Mutating a nanobody against a bacterial Rieske domain-containing protein

A loop tryptophan with acidic residues on either side was the landmark of this site on the target, a bacterial Rieske domain-containing protein. Nothing here was measured at the bench: the structures and binding outcomes were all computed.

Target sequence: MTDQIRWVEAATLDELWQGEILDVELEGEPVLLVHLLDGAIRAYQGICPHQEVLLADGKWDEETNVLLCGGHHWEFDLTSGSGINPSGCRLYRYPVRTDGAAVRVGLPQDGERHYNRCPGT

Starting nanobody: EVQLVESGGGVVQPGGSLRLSCAASGSIFRLLNMYWYRQAAGIERELIATITKSGAAAYVDSVKGRFTISRDNSENTMYLQMNSLRAEDTGLYYCAARRPSGPDREPYWGQGTLVTVSS

Structure prediction before any mutation:
């Protein structure tokens, strides 16, 4: 029961080409979608853990896959969701799948809110 | 607004080479990710190569090692060098471009250039 995932359509592939990011809202939660150059799609909780700004409004270097958050330019690796500077931060990662042209995101059904986190914040 | 114009298509024998160009109008070329798609008769258009605004390239497996995508921001032009061409490479080749993030990400498409690989 606590491990159930509800799949919702977050975007279409027409809205998220390879090498792109997209901010979406799923049931009141901001979600960052990333379509990596290797074809993988990632979904992260969309709020910078340092300041309440959207990660999607940051600067993304798709070659290195590093996102600079718009606040104090904290750095995140969007392949893994790990913080680079400062290290130790971690983006909450949602499951993702594609069904035809639909990009679906798995929402946990555990009754908890899931946030991006840094140690000591 | 960006207009994309492909050129360089033609008829070539198997094993031959072609170089496609995609010339872009306007001042925002360096802000765009660029893409090559191809469409064979009766099949949906497929992505074959990507080059990001910073120059990182990716390819589908069927063209890896045979095709090379590149871009020249000073010339507002993207290229596709196609070597070791096969009959299954025949199709209409489109360039496409889009901003990788932010609002107003309407895609830009060229009209296509035809590549025919036949003996």
């Amino acid at each position: 029961m606590t491990d159930q995932i509800r799949w919702v359509e977050a975007a279409t592939l027409d809205e998220l080409w390879q090498g792109e990011i997209l901010d979406v809202e799923l049931e009141g939660e901001p979600v960052l979608l990333v379509h990596l150059l290797d074809g993988a799609i990632r979904a992260y909780q969309g709020i910078c853990p340092h300041q309440e700004v959207l990660l999607a409004d940051g600067k993304w270097d798709e070659e290195t896959n590093v996102l600079l958050c718009g606040g104090h330019h904290w750095e995140f690796d969007l392949t893994s969701g790990s913080g680079i500077n400062p290290s130790g931060c971690r983006l909450y990662r949602y499951p993702v799948r594609t069904d035809g042209a639909a990009v679906r995101v798995g929402l946990p059904q555990d009754g908890e809110r899931h946030y991006n986190r840094c140690p000591g914040t | 607004e960006v207009q994309l114009v492909e050129s360089g298509g033609g008829v070539v024998q198997p094993g031959g080479s072609l170089r496609l160009s995609c010339a872009a109008s306007g001042s925002i070329f360096r802000l765009l990710n660029m893409y090559w798609y191809r469409q064979a008769a009766g099949i949906e258009r497929e992505l074959i190569a990507t080059i990001t605004k910073s120059g990182a390239a990716a390819y589908v497996d069927s063209v890896k090692g045979r095709f090379t995508i590149s871009r020249d921001n000073s010339e507002n032009t993207m290229y596709l060098q196609m070597n070791s061409l096969r009959a299954e490479d025949t199709g209409l080749y489109y360039c496409a471009a889009r901003r990788p993030s932010g609002p107003d990400r309407e895609p830009y498409w060229g009209q296509g250039t035809l590549v025919t690989v036949s003996s």

Numbering is sequential along each chain, with no antibody scheme applied. In the starting model, binder Y35, A96, R98, P107 and W109 surrounded that tryptophan, target W17. The binder's CDR3 also met target E20 and I21, while CDR2 lay against target L37, E62 and E63. Each variant was built on the best design up to that point, the current lead.

1. For the binder carrying R98F, predicted association with the target was strongly disfavored relative to the starting design. This CDR3 arginine had rested against target W17, formed a salt bridge with E20 and hydrogen-bonded to the D14 backbone. Phenylalanine gave no reliable pose to inspect. An aromatic ring might suit a tryptophan neighbor, but it could replace neither the charge nor the hydrogen bond.

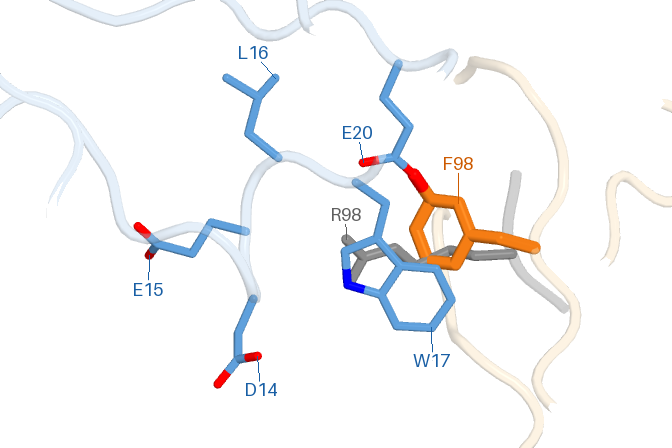
Binder R98F, with the old side chain in gray, the new one in orange, and target D14, E15, L16, W17 and E20 in blue. These views use one predicted model apiece and draw its polar contacts as dashes; the text follows the consensus of the predictions, so the two can differ.

2. Were the binder to take on R105E, the predicted result would be a large loss of binding. R105, also in CDR3, had paired with target E20 and hydrogen-bonded to the E15 backbone. The variant could not be placed with confidence, plausibly because the mutation put a negative charge against an acidic patch.

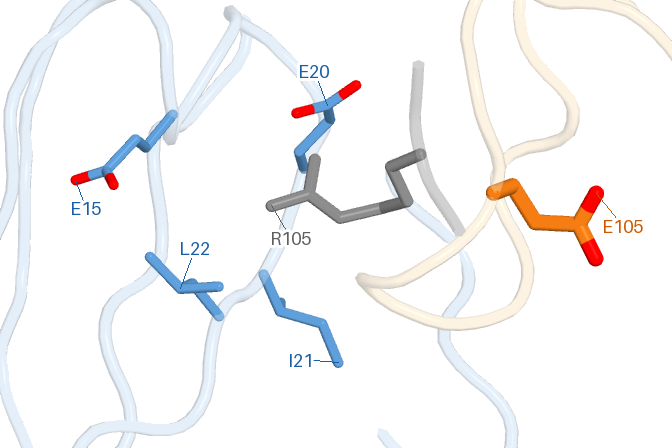
Binder R105E beside target E15, E20, I21 and L22.

3. Judged against the current lead, A57T conferred improved predicted binding. The CDR2 alanine had made no consistent contact, and threonine only grazed target L37. Hydrogen bonds appeared elsewhere, from binder T50 to target Q18 and from binder S54 to target E62, so the branched side chain may have helped by adjusting the loop. A57T was carried forward.

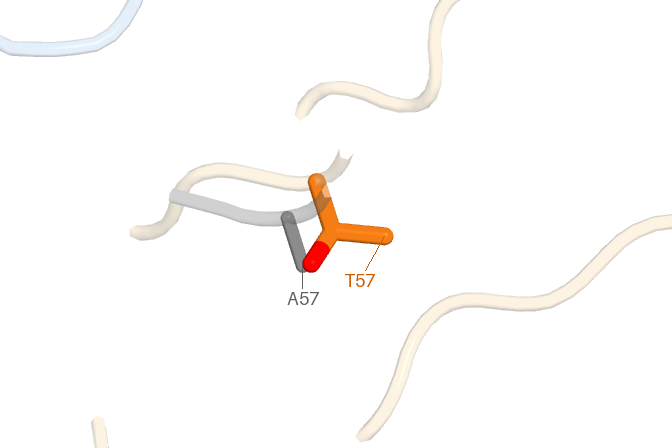
A close view of binder A57T.

4. Once T52N was made, the modelled interaction was severely undermined. In CDR2, T52 had nestled against target L37 and E62, whereas asparagine yielded no trustworthy pose. It is more polar and lacks threonine's methyl group, which probably made it a poorer neighbor for leucine.

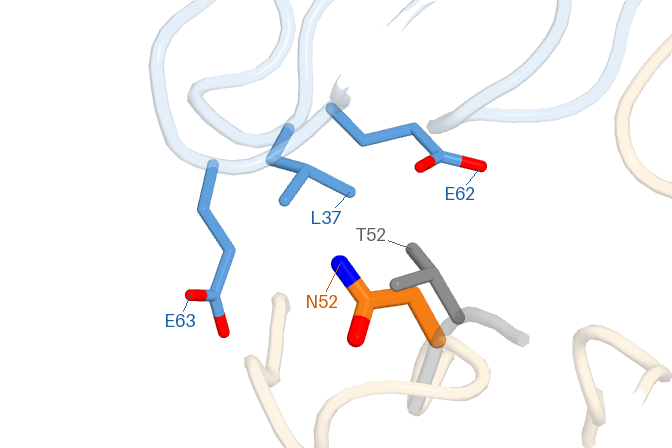
Binder T52N with target L37, E62 and E63.

5. For the binder carrying R99G, computed association was disfavored relative to the current lead. This CDR3 arginine had only brushed target E20, and glycine made no lasting contact, but neighboring binder P100 also lost its packing against E20. Glycine's flexibility may have loosened the loop, and the lost positive charge could also have mattered.

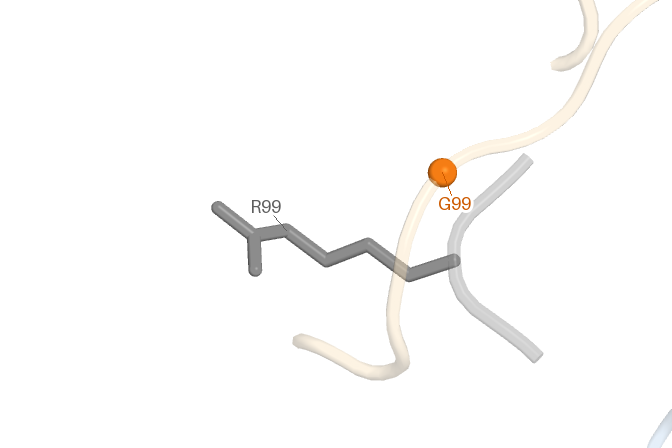
A close view of binder R99G.

6. With T52E in the binder, the expected result was a large loss of binding. Glutamate still lay against target L37 and E62, but brought a like charge close to the latter, and binder S54 lost its hydrogen bond to E62. Repulsion probably contributed, although the result with neutral asparagine suggested that this CDR2 position also depended on threonine's compact shape.

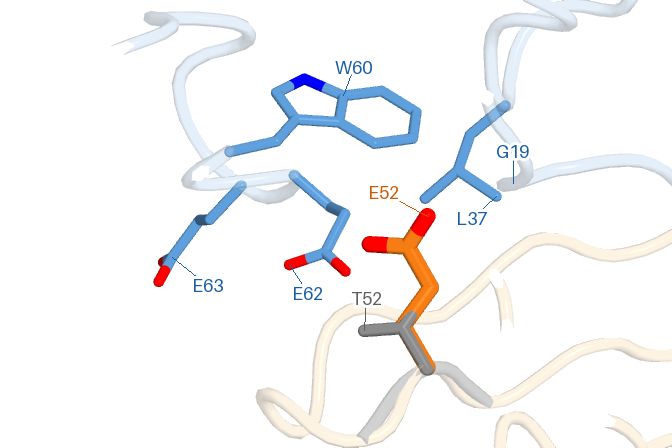
Binder T52E among target G19, L37, W60, E62 and E63.

7. Judged against the current lead, R105N conferred greatly diminished binding in the prediction. The arginine had bridged to target E20, bonded to the E15 backbone and, in this lead, leaned on L22. Asparagine scarcely reached E20. Since a neutral replacement also fared badly, the position appeared to need arginine's length, its charge or both.

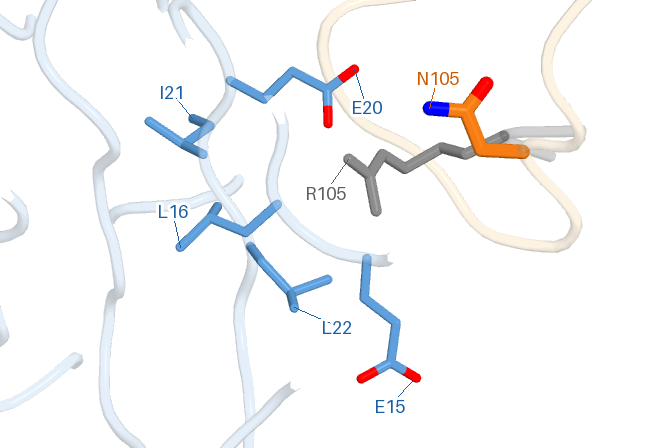
Binder R105N near target E15, L16, E20, I21 and L22.

8. Once R98A was made, the predicted interaction was badly undermined, and no dependable pose emerged. Alanine was too short to cover target W17 as arginine had, and offered nothing to E20 or the D14 backbone. With both small and bulky nonpolar replacements faring poorly, the polar contacts looked important at this CDR3 position.

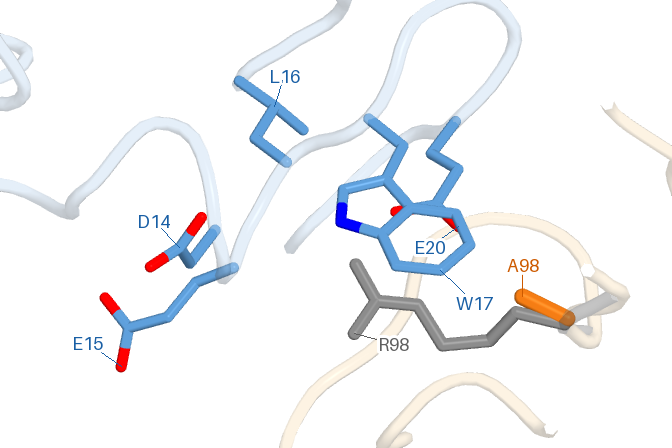
Binder R98A laid onto the earlier design's pose, with target D14, E15, L16, W17 and E20.

9. For the binder carrying K53S+S101R, predicted association was favored over the current lead. In CDR2, K53S gave up a salt bridge to target E62 and put no stable contact in its place. In CDR3, R101 kept serine's packing against target I21 and added hydrogen bonds to the backbone of target A56 and G58. Arginine's reach toward backbone carbonyls offered a plausible explanation, but neither mutation was tested alone. Both were carried forward.

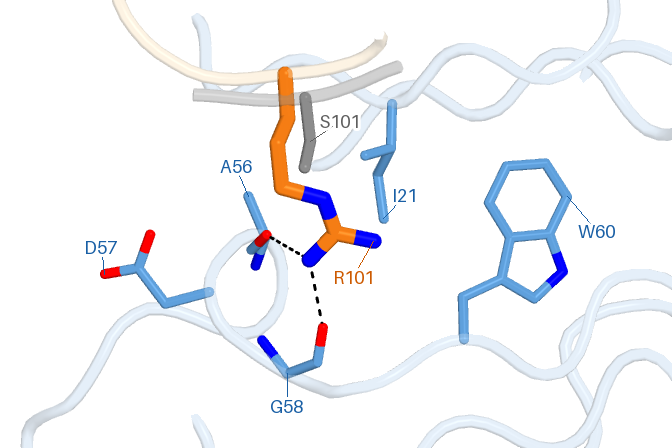
Binder S101R with target I21, A56, D57, G58 and W60.

10. Were the binder to take on A58S, the computed result would be essentially no change in binding. Serine kept this CDR2 position against target L37 and added hydrogen bonds to Q18 and the L37 backbone. Those bonds may only have repaid the cost of taking a hydroxyl out of water. The lead kept its alanine.

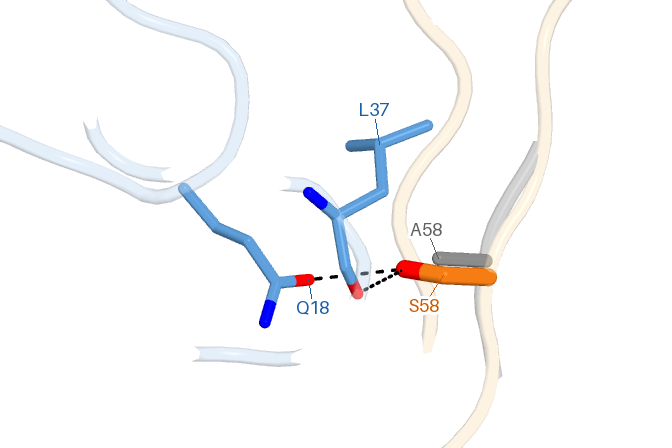
Binder A58S beside target Q18 and L37.

11. Judged against the current lead, a repeat of R105E conferred sharply diminished predicted binding. The arginine had still been engaging target E20 and the E15 backbone, and glutamate again left the pose unresolved. The mutations acquired since the earlier attempt apparently could not offset this charge reversal.

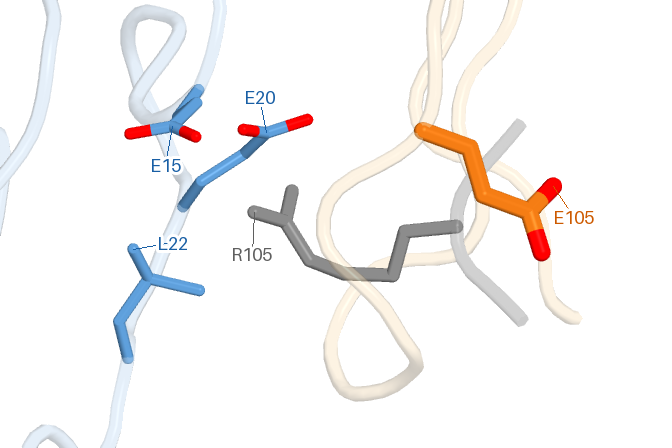
Binder R105E laid onto the earlier design's pose, with target E15, E20 and L22.

12. Once Y35N was made, the modelled interaction was greatly weakened. The CDR1 tyrosine had lain against target W17 and hydrogen-bonded to the Q18 backbone, and asparagine kept only the W17 contact. Binder N33 traded its bond to the target G19 backbone for contacts with W17 and E20. Binder T50 lost target Q18, and binder T52 left target L37 while gaining a hydrogen bond to E62. The shorter side chain seemed to have shifted the wider interface.

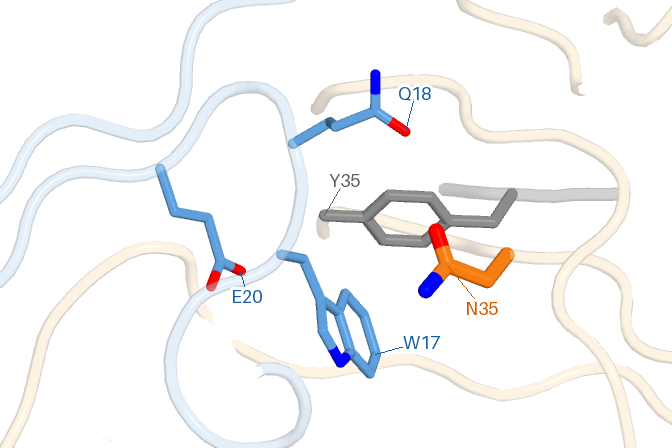
Binder Y35N with target W17, Q18 and E20.

13. For the binder carrying G55A, predicted association was on par with the current lead. Neither residue made a persistent target contact from this CDR2 position. The hydrogen bond from binder S54 to target E62 disappeared, suggesting that it counted for little by itself. G55A was not kept.

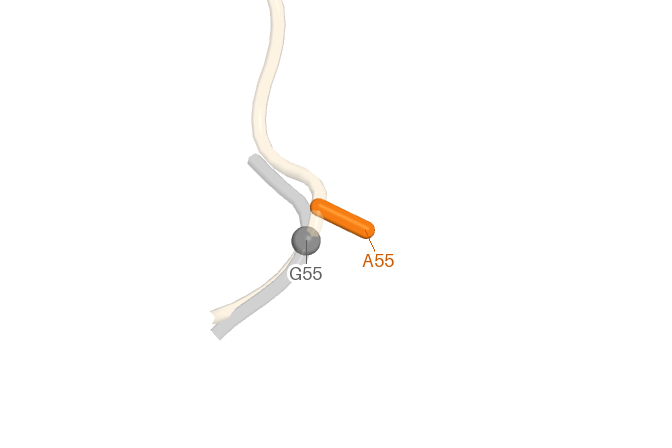
A close view of binder G55A.

14. With L31S+P100G in the binder, the expected result was a large loss of binding. CDR1 position 31 had no regular target contact before or after. In CDR3, P100 had packed against target E20 and shared a main-chain hydrogen bond with I21, whereas glycine only skimmed both. A new bond from binder T52 to target E62 did not compensate. Losing proline's rigidity was a likely cause, though this variant alone could not separate the mutations.

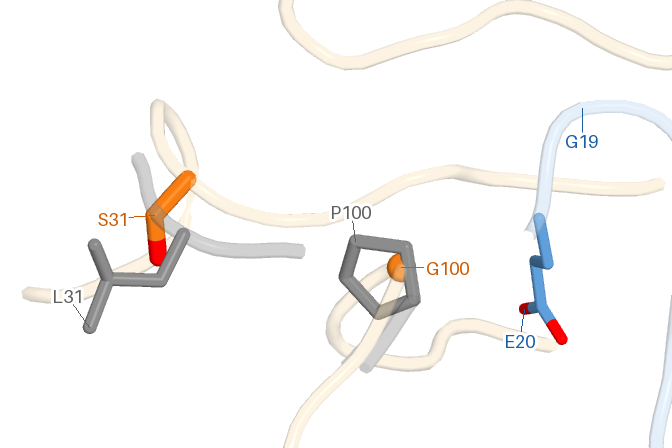
Binder L31S+P100G, with target G19 and E20.

15. Judged against the current lead, Y35R conferred much poorer predicted binding. Arginine stayed against target W17 but lost tyrosine's bond to the Q18 backbone, and the contacts of binder N33, T50 and T52 changed just as they had with asparagine. Length alone therefore seemed insufficient, pointing to tyrosine's rigid ring and well-placed hydroxyl.

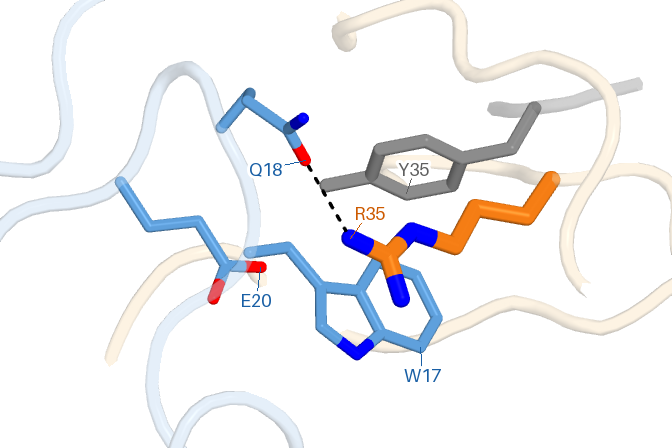
Binder Y35R with target W17, Q18 and E20.

16. Once L31S was made by itself, the predicted interaction was strengthened. Neither leucine nor serine consistently touched the target from this CDR1 position, so the contacts did not explain the gain. The result did implicate P100G in the loss seen with variant 14. L31S was carried forward.

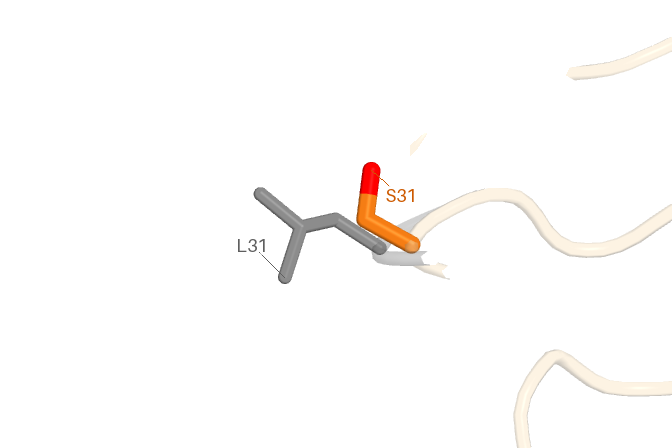
A close view of binder L31S.

17. For the binder carrying Y35Q+P107W, computed association was heavily disfavored relative to the current lead. Glutamine kept contact with target W17 but lost the Q18 backbone bond, while the new CDR3 tryptophan extended proline's W17 contact to target D14 and E15. Binder N33 again switched from target G19 to W17 and E20, and binder L47 and T50 both lost target Q18. This resembled the other Y35 variants, but the effect of P107W alone remained unknown.

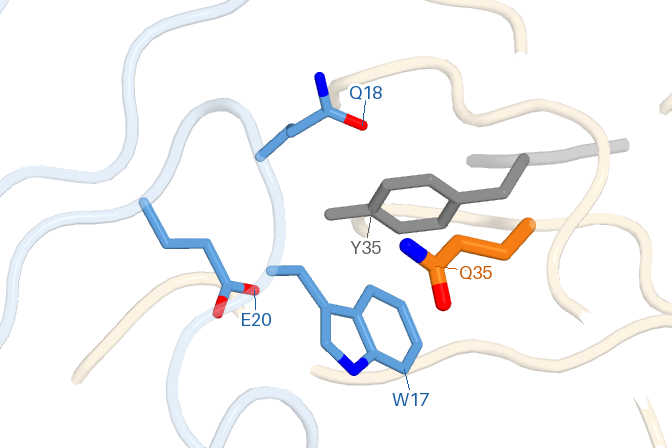
Binder Y35Q with target W17, Q18 and E20.

18. Were the binder to take on A56M, the predicted result would be a large loss of binding. The CDR2 alanine had sat against target E63, and methionine touched both E62 and E63. Despite the added contact, a long nonpolar side chain may have crowded these carboxylates or shielded them from water without supplying a polar partner.

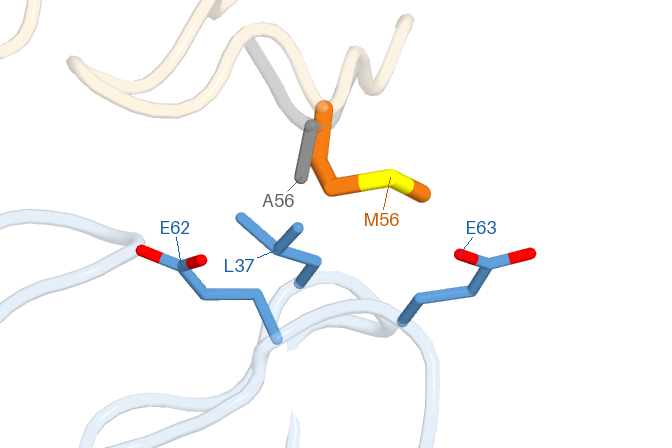
Binder A56M near target L37, E62 and E63.

The best design overall was variant 16, which carried L31S+K53S+A57T+S101R. Its interface was modelled with confidence, and its predicted binding was far better than that of the starting nanobody.

Final sequence: EVQLVESGGGVVQPGGSLRLSCAASGSIFRSLNMYWYRQAAGIERELIATITSSGATAYVDSVKGRFTISRDNSENTMYLQMNSLRAEDTGLYYCAARRPRGPDREPYWGQGTLVTVSS

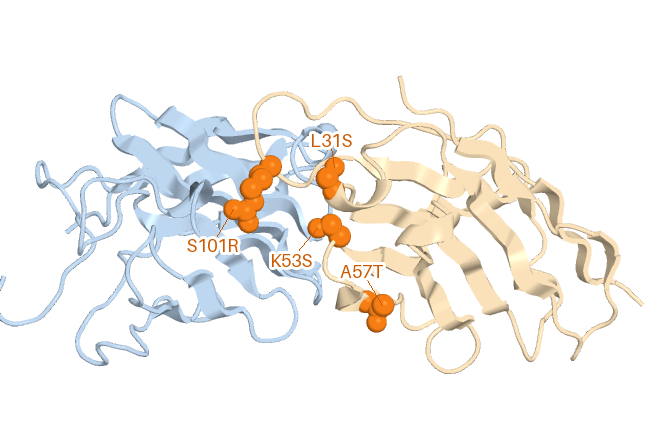
The final complex, with the target in pale blue, the binder in pale orange and the side chains that differ from the start as orange spheres.

Against this target, the predictions favored a binder that enclosed W17 while satisfying the charges and backbone groups around it. That meant tyrosine at binder position 35 for target W17 and Q18, arginines at binder 98 and 105 for target E20 and the nearby backbone, and proline at binder 100 beside target I21. Binder A96, P107 and W109 completed the enclosure, though none was tested alone. In CDR2, compact side chains did best, with threonine at 52 and 57, alanine at 56, and either alanine or serine at 58. Serine was favored at binder 31, as was arginine at 101 when accompanied by K53S.

The predictions argued against replacing binder Y35, removing or reversing the charge at 98 or 105, putting glycine at 99 or 100, and lengthening the side chains at 52 or 56. Extra contacts alone were a poor guide to predicted binding, so the safer course was to preserve the core around target W17 and E20 and explore at its edges.